The target is a LexA repressor DNA-binding domain-containing protein from an uncultured Polaribacter species.

Target sequence: MKKFNLTKKQLKLFNFIKKYIDENNMAPSYEEMKVGTGVSSKCLIFVKINQLQERGWIEKLPGKSRSIIIKV

Starting antibody Fv, numbered sequentially along each chain: VH: QVQLVQSGSELKKPGASVKVSCKASGYTFTDSLTNWVRQAPGQGLEWMGWIMAKYGEATYAQGFTGRFVFSLDTSVSTAYLQISSLKAEDTAVYYCARIRLRDYSSSYNGFRMDVWGQGTTVTVSS VL: DIQMTQSPSTLSASVGDRVTITCRASQSINNWVAWYQQKPGKAPKLLIYKASTLQSGVPSRFSGSGSGTEFTLTISSLQPDDFATYYCQQGFDESITFGQGTKLEIK

Every structure and binding effect described here is computed, not measured.

## Trial 1

Can I order heavy-chain proline in place of Trp50, serine in place of Tyr55, asparagine in place of Thr59 and glycine in place of Asn109 without worrying about losing binding?

No, binding is predicted to drop. Originally, Trp50 rests on target Val47, Tyr55 covers target Lys42, Cys43 and Phe46, and the Asn109 backbone hydrogen-bonds to target Glu54. The variant cannot be placed reliably. Losing two aromatic rings may be costly, but no mutation is tested alone. The starting antibody remains the working design.

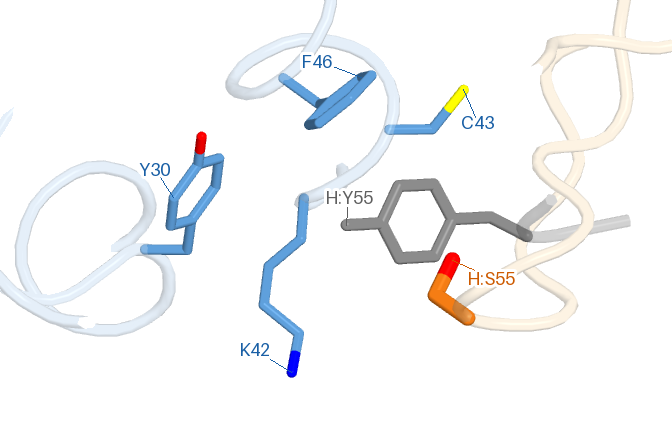
Serine in place of heavy-chain Tyr55 near target Tyr30, Lys42, Cys43 and Phe46, with the old side chain gray, the new orange and target residues blue. These views use one predicted model apiece and draw its polar contacts as dashes; only those that persist from model to model count as bonds in the text.

## Trial 2

With histidine in place of heavy-chain Tyr104, does the variant bind less or more avidly than the working design?

About equally avidly, by prediction. Neither ring makes lasting contact with the target, which probably explains the tolerance. Tyrosine stays.

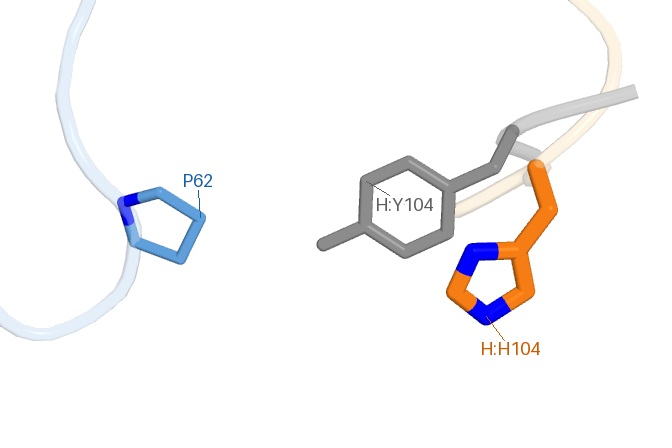
Histidine in place of heavy-chain Tyr104, with target Pro62.

## Trial 3

Is binding better, worse or the same with threonine in place of heavy-chain Ser107, plus light-chain glycine in place of Ser28, glutamine in place of Gly91 and threonine in place of Asp93?

Worse, in the prediction. Ser107 has no persistent contact, while the light-chain residues only graze target Asn5, Arg55 and Thr7, respectively. The variant has no dependable binding pose, which such faint contacts do not explain. It is set aside.

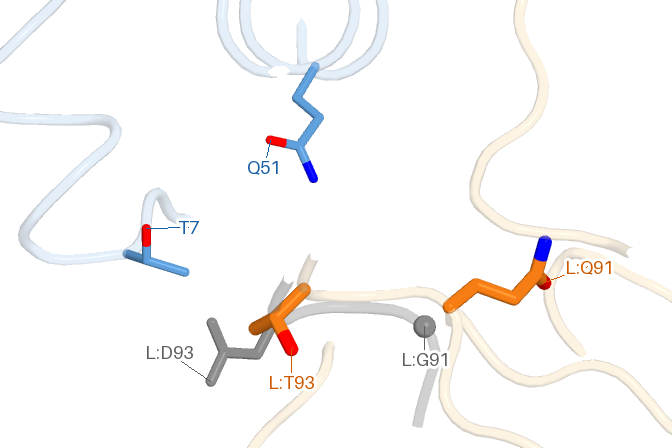
Light-chain threonine in place of Asp93 and glutamine in place of Gly91, with target Thr7 and Gln51.

## Trial 4

Could heavy-chain phenylalanine in place of Tyr55, threonine in place of Ser105, glycine in place of Tyr108 and aspartate in place of Asn109 boost avidity?

Yes, a boost is predicted. Phe55 covers target Lys42, Cys43 and Phe46 as tyrosine does, suggesting the hydroxyl is dispensable. In CDR-H3, Gly108 trades packing against target Phe4, Glu54 and Arg55 for a backbone-to-backbone hydrogen bond with Glu54, perhaps because the loop can approach more closely. Position 109 keeps its backbone bond to that glutamate, and 105 still makes no regular contact. The credit cannot be divided, and all four mutations enter the working design.

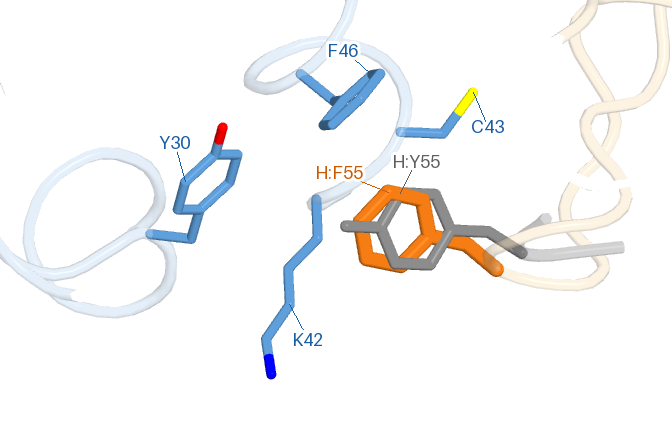
Phenylalanine in place of heavy-chain Tyr55, with target Tyr30, Lys42, Cys43 and Phe46.

## Trial 5

Can I order heavy-chain tyrosine in place of Lys54, glutamine in place of Ser107, asparagine in place of Gly108 and proline in place of Gly110 without losing binding?

No, the computed binding weakens. Lys54's packing on target Phe46 disappears, as do both glycines' backbone bonds to target Glu54, and no new residue holds a contact. Proline is rigid and lacks a backbone NH, so it may disturb the loop. The working design stands.

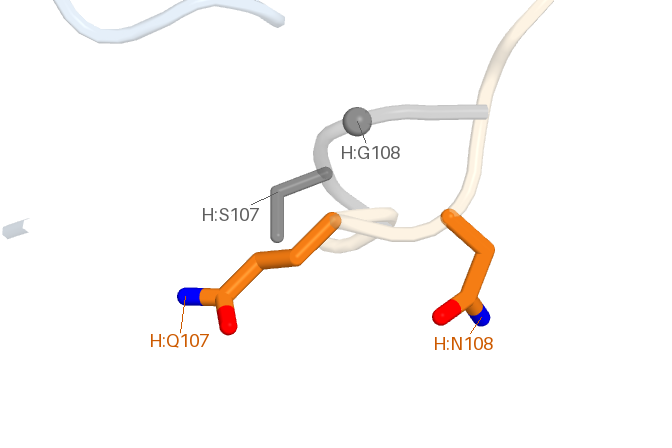
Heavy-chain asparagine in place of Gly108 and glutamine in place of Ser107, with the old binder laid onto the new pose and no target residue near enough to draw.

## Trial 6

With heavy-chain phenylalanine in place of Met52 and phenylalanine in place of Gly110, does the antibody bind less or more avidly?

Far more avidly, the prediction says. Like methionine, Phe52 lies against target Cys43 and Phe46, where a flat, rigid ring may fit more snugly. Phe110 gives up glycine's backbone bond and only brushes target Glu54.

Elsewhere, heavy-chain Asp103 gains packing on target Phe46 and a backbone bond to target Lys60, and heavy-chain Asp109 gains one to target Asn50. Heavy-chain Leu33 and Trp50 leave target Val47. The benefit may therefore come partly from a reseated CDR-H3. Both mutations are carried forward, with neither isolated.

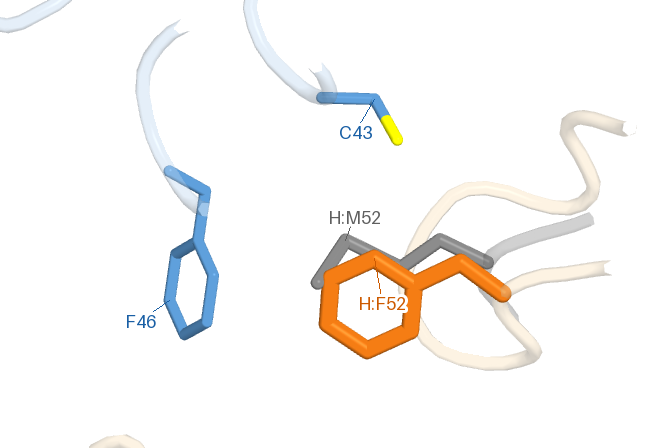
Phenylalanine in place of heavy-chain Met52, with target Cys43 and Phe46.

## Trial 7

Is glutamate in place of light-chain Ser95 better, worse or the same for binding?

Worse, as modelled. Neither residue engages the target steadily, yet heavy-chain Asp103 and Asp109 lose hydrogen bonds to target Lys60 and Asn50, respectively. The effect looks indirect, possibly from adding charge beside the acidic light-chain Asp93 and Glu94. Serine stays.

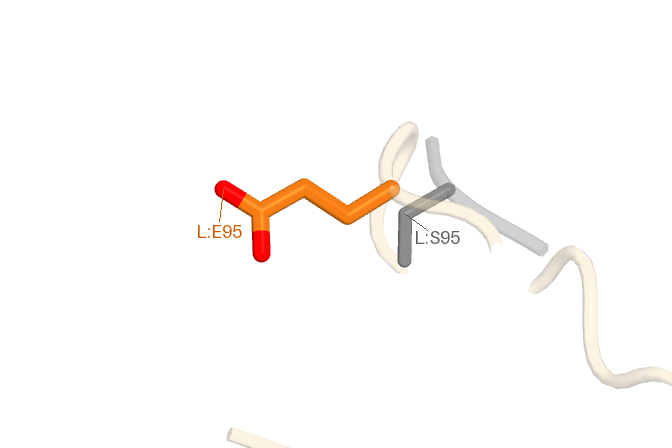
Glutamate in place of light-chain Ser95, with no target residue near enough to draw.

## Trial 8

Could tyrosine in place of heavy-chain Thr105 and methionine in place of light-chain Asn30 boost avidity?

No, a large reduction is expected. Thr105 skims target Gln53, Lys60 and Pro62, while Asn30 nestles against target Phe4 and Asn5 and hydrogen-bonds to the latter's backbone. No trustworthy pose emerges for the variant. Methionine's side chain cannot replace that bond, though tyrosine's bulk could also be responsible. Neither is kept.

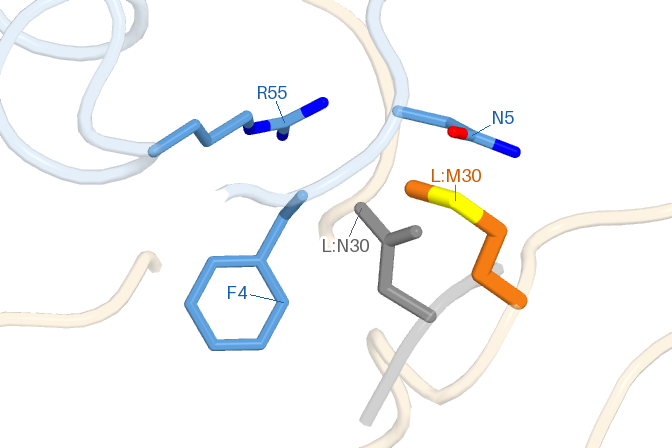
Methionine in place of light-chain Asn30, with target Phe4, Asn5 and Arg55.

## Trial 9

Can I order heavy-chain lysine in place of Glu57 and aspartate in place of Ser106, plus light-chain phenylalanine in place of Trp32 and proline in place of Glu94, without losing binding?

No, predicted binding falls sharply. In the working design, Glu57 hydrogen-bonds to target Ser41, Trp32 to target Gln51, and Glu94 to target Gln10. Glu94 also forms a salt bridge with target Lys48, which proline cannot do. Removing several polar links is a plausible cause, but the variant's placement is too uncertain to tell. It is dropped.

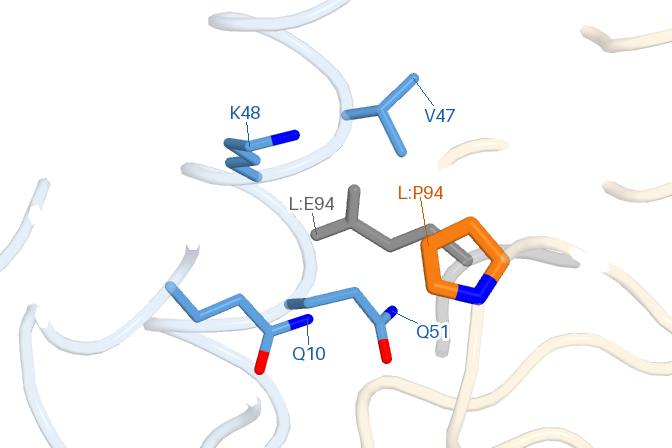
Proline in place of light-chain Glu94, laid onto the earlier design's pose, with target Gln10, Val47, Lys48 and Gln51.

## Trial 10

Does tyrosine in place of light-chain Gly91 make the antibody bind less or more avidly?

Much less avidly, by computation. Glycine grazes target Gln51 and Arg55, whereas tyrosine gains a backbone bond to Arg55. However, heavy-chain Asp109 loses its hydrogen bonds to target Asn50 and Gln51. The added bulk may displace CDR-H3, costing more than the new bond returns. Glycine stays.

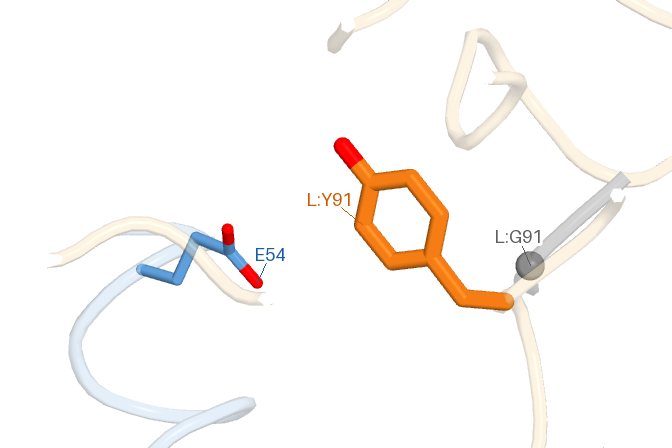
Tyrosine in place of light-chain Gly91, with target Glu54.

## Trial 11

Is binding better, worse or the same with heavy-chain methionine in place of Phe55 and phenylalanine in place of Ser106, plus light-chain alanine in place of Ser28 and leucine in place of Trp32?

Far worse, according to the model. Met55 retains phenylalanine's partners, Phe106 scarcely reaches the target, and position 28 stays out of contact. Leu32 loses tryptophan's packing on target Phe4, Glu54 and Arg55 and its bond to Gln51. Heavy-chain Asp103 and Asp109 also lose their bonds to target Lys60 and Asn50. No single cause can be assigned, and nothing is kept.

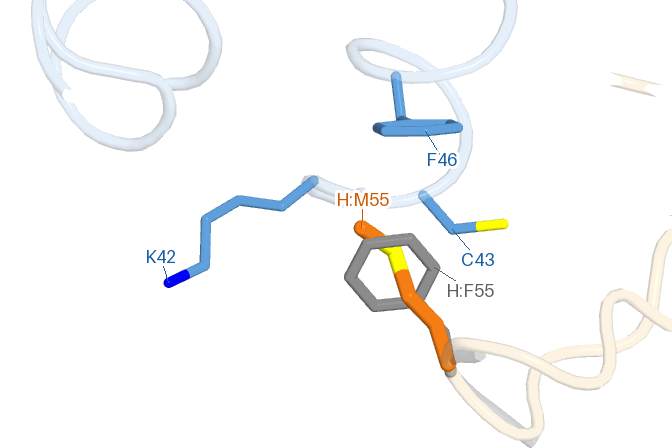
Methionine in place of heavy-chain Phe55, with target Lys42, Cys43 and Phe46.

## Trial 12

Could threonine in place of heavy-chain Phe52 and tyrosine in place of light-chain Phe92 boost avidity?

No, the modelled loss is large. Tyr92 preserves the contacts with target Thr7 and Arg55, but Thr52 reaches only target Cys43 and loses Phe46. That makes the short, polar threonine the likelier culprit, although it is not tested alone. Both phenylalanines stay.

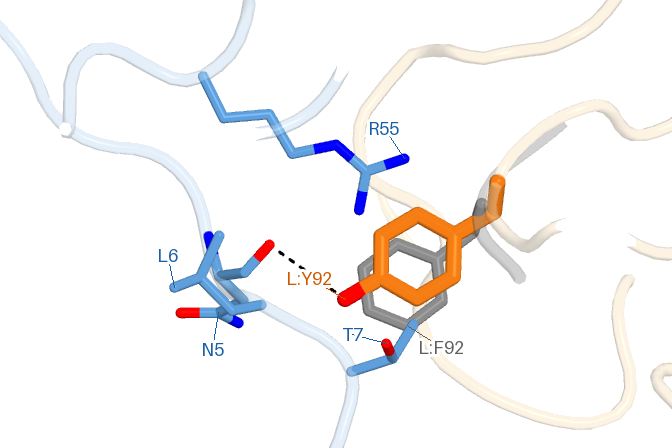
Tyrosine in place of light-chain Phe92, with target Asn5, Leu6, Thr7 and Arg55.

## Trial 13

Can I order heavy-chain histidine in place of Gly108 and tyrosine in place of Asp109 without losing binding?

No, expected binding drops steeply. His108 merely brushes target Glu54. Tyr109 leans on target Asn50 and makes a backbone bond to Glu54, but forfeits aspartate's bonds to Asn50 and Gln51. Heavy-chain Leu101 and Asp103 lose contacts too, suggesting that two added rings shift the loop. The working design is unchanged.

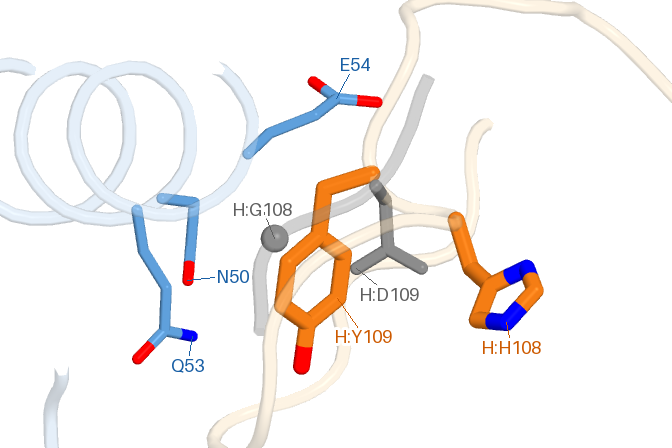
Heavy-chain tyrosine in place of Asp109 and histidine in place of Gly108, with target Asn50, Gln53 and Glu54.

## Trial 14

With heavy-chain glutamine in place of Phe55 and isoleucine in place of Thr105, does the antibody bind less or more avidly?

Far less avidly, in the prediction. Phe55 covers target Lys42, Cys43 and Phe46, while Thr105 makes only glancing contacts. The variant finds no convincing pose. A polar amide probably suits this largely nonpolar patch poorly, though isoleucine may contribute. Neither is adopted.

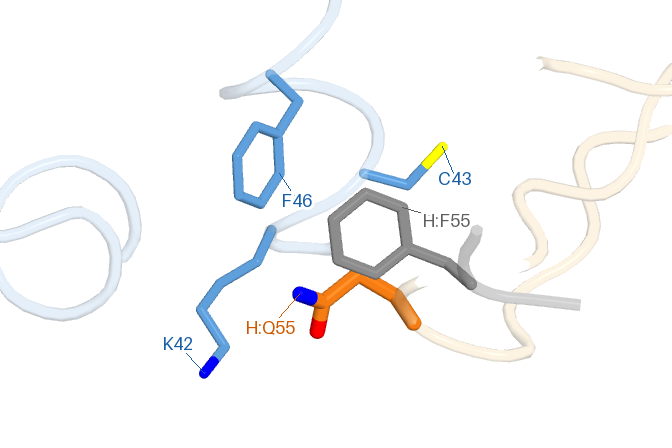
Glutamine in place of heavy-chain Phe55, with target Lys42, Cys43 and Phe46.

## Trial 15

Is binding better, worse or the same with heavy-chain serine in place of Glu57, arginine in place of Tyr104, asparagine in place of Ser107 and tyrosine in place of Asp109?

Much worse, as computed. Tyr104 and Ser107 are peripheral, but Glu57 bonds to target Ser41, and Asp109 to target Asn50 and Gln51. Replacing these two may matter most, though the variant yields no reliable complex to inspect. It is set aside.

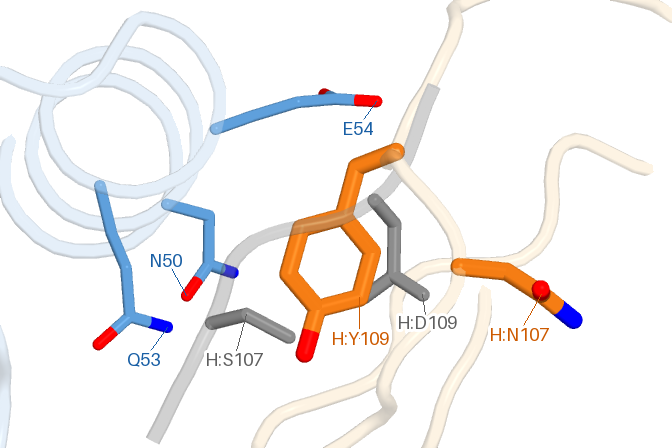
Heavy-chain tyrosine in place of Asp109 and asparagine in place of Ser107, with target Asn50, Gln53 and Glu54.

## Trial 16

Could heavy-chain valine in place of Thr105, valine in place of Ser106 and histidine in place of Asp109, plus phenylalanine in place of light-chain Trp32, boost avidity?

No, a steep decline is predicted. The valines remove hydroxyls near target Gln53 and Lys60, histidine replaces a partner of target Asn50, and phenylalanine cannot make tryptophan's bond to target Gln51. With the variant's pose unresolved, these effects cannot be separated. Nothing is kept.

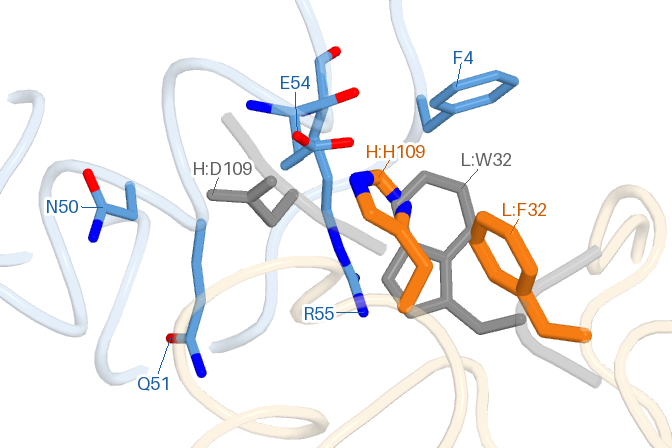
Phenylalanine in place of light-chain Trp32 and histidine in place of heavy-chain Asp109, with target Phe4, Asn50, Gln51, Glu54 and Arg55.

## Trial 17

Can I order serine in place of light-chain Trp32 without losing binding?

Yes, binding is predicted to improve. Serine only grazes target Arg55, surrendering tryptophan's packing and its bond to target Gln51. Light-chain Lys50 also loses a salt bridge to target Glu54. In exchange, heavy-chain Ser107 bonds backbone to backbone with that glutamate, heavy-chain Phe110 settles against it, and light-chain Asn31 meets target Phe4.

A small residue may give these neighbors room. The earlier losses with leucine or phenylalanine here involve other mutations, so they do not show that tryptophan is needed. Serine joins the working design.

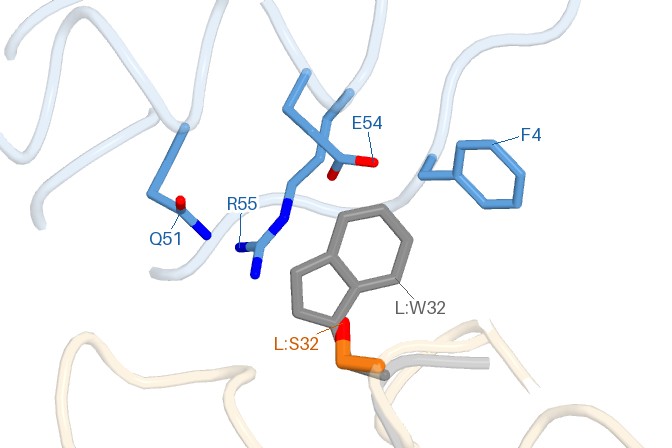
Serine in place of light-chain Trp32, with target Phe4, Gln51, Glu54 and Arg55.

## Trial 18

With heavy-chain asparagine in place of Glu57 and asparagine in place of Asp109, does the antibody bind less or more avidly?

Much less avidly, the model indicates. Glu57 bonds to target Ser41 and rests on Cys43, while Asp109's backbone bonds to target Asn50. The variant cannot be positioned with confidence. Losing two negative charges against a lysine-rich target may hurt, as may shortening residue 57. Since the starting antibody docks with Asn109, aspartate there is not a universal requirement. Neither mutation is kept.

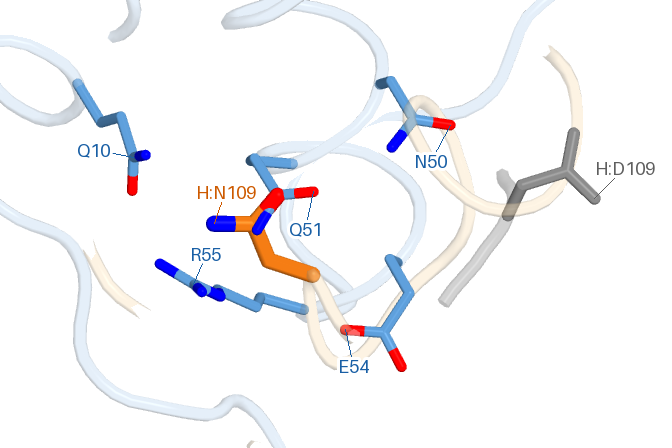
Asparagine in place of heavy-chain Asp109, laid onto the earlier design's pose, with target Gln10, Asn50, Gln51, Glu54 and Arg55.

## The final design

The best design combines trials 4, 6 and 17. It has a confidently modelled interface and is predicted to bind far better than the start.

Final sequence: VH: QVQLVQSGSELKKPGASVKVSCKASGYTFTDSLTNWVRQAPGQGLEWMGWIFAKFGEATYAQGFTGRFVFSLDTSVSTAYLQISSLKAEDTAVYYCARIRLRDYTSSGDFFRMDVWGQGTTVTVSS VL: DIQMTQSPSTLSASVGDRVTITCRASQSINNSVAWYQQKPGKAPKLLIYKASTLQSGVPSRFSGSGSGTEFTLTISSLQPDDFATYYCQQGFDESITFGQGTKLEIK

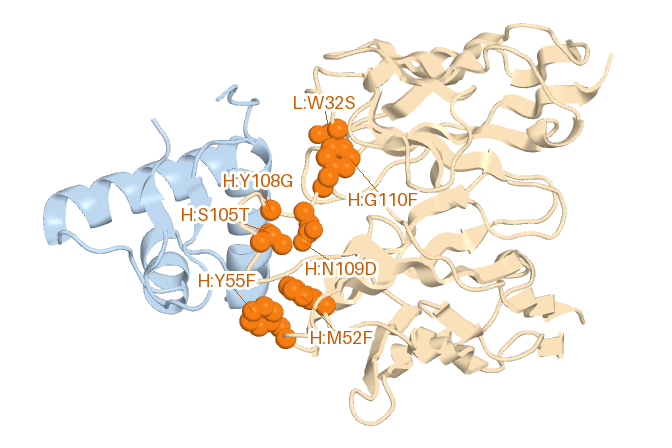
The whole final complex, with the target pale blue, the binder pale orange and side chains that differ from the start as orange spheres.

The predictions favor aromatic cover for target Cys43 and Phe46, supplied by heavy-chain Phe52 and Phe55, with Lys54 and Leu101 also against Phe46. They favor acidic residues opposite the target's polar groups: heavy-chain Glu57 at Ser41, heavy-chain Asp103 at Lys60, and light-chain Glu94 at Gln10 and Lys48.

Along target Asn50 to Glu54, the preferred CDR-H3 offers backbone hydrogen bonds from compact heavy-chain Thr105, Ser107 and Asp109, with Phe110 and Phe111 packing alongside. Light-chain Asn30 and Asn31 meet target Phe4, and light-chain Phe92 covers target Thr7 and Arg55. Small residues do best at light-chain 32 and 91.

Single mutations argue against tyrosine at light-chain 91 and glutamate at light-chain 95. Less certainly, because the changes come in groups, the predictions discourage polar residues at heavy-chain 52 and 55, rings at heavy-chain 108 and 109, and removal of the interface's acidic side chains.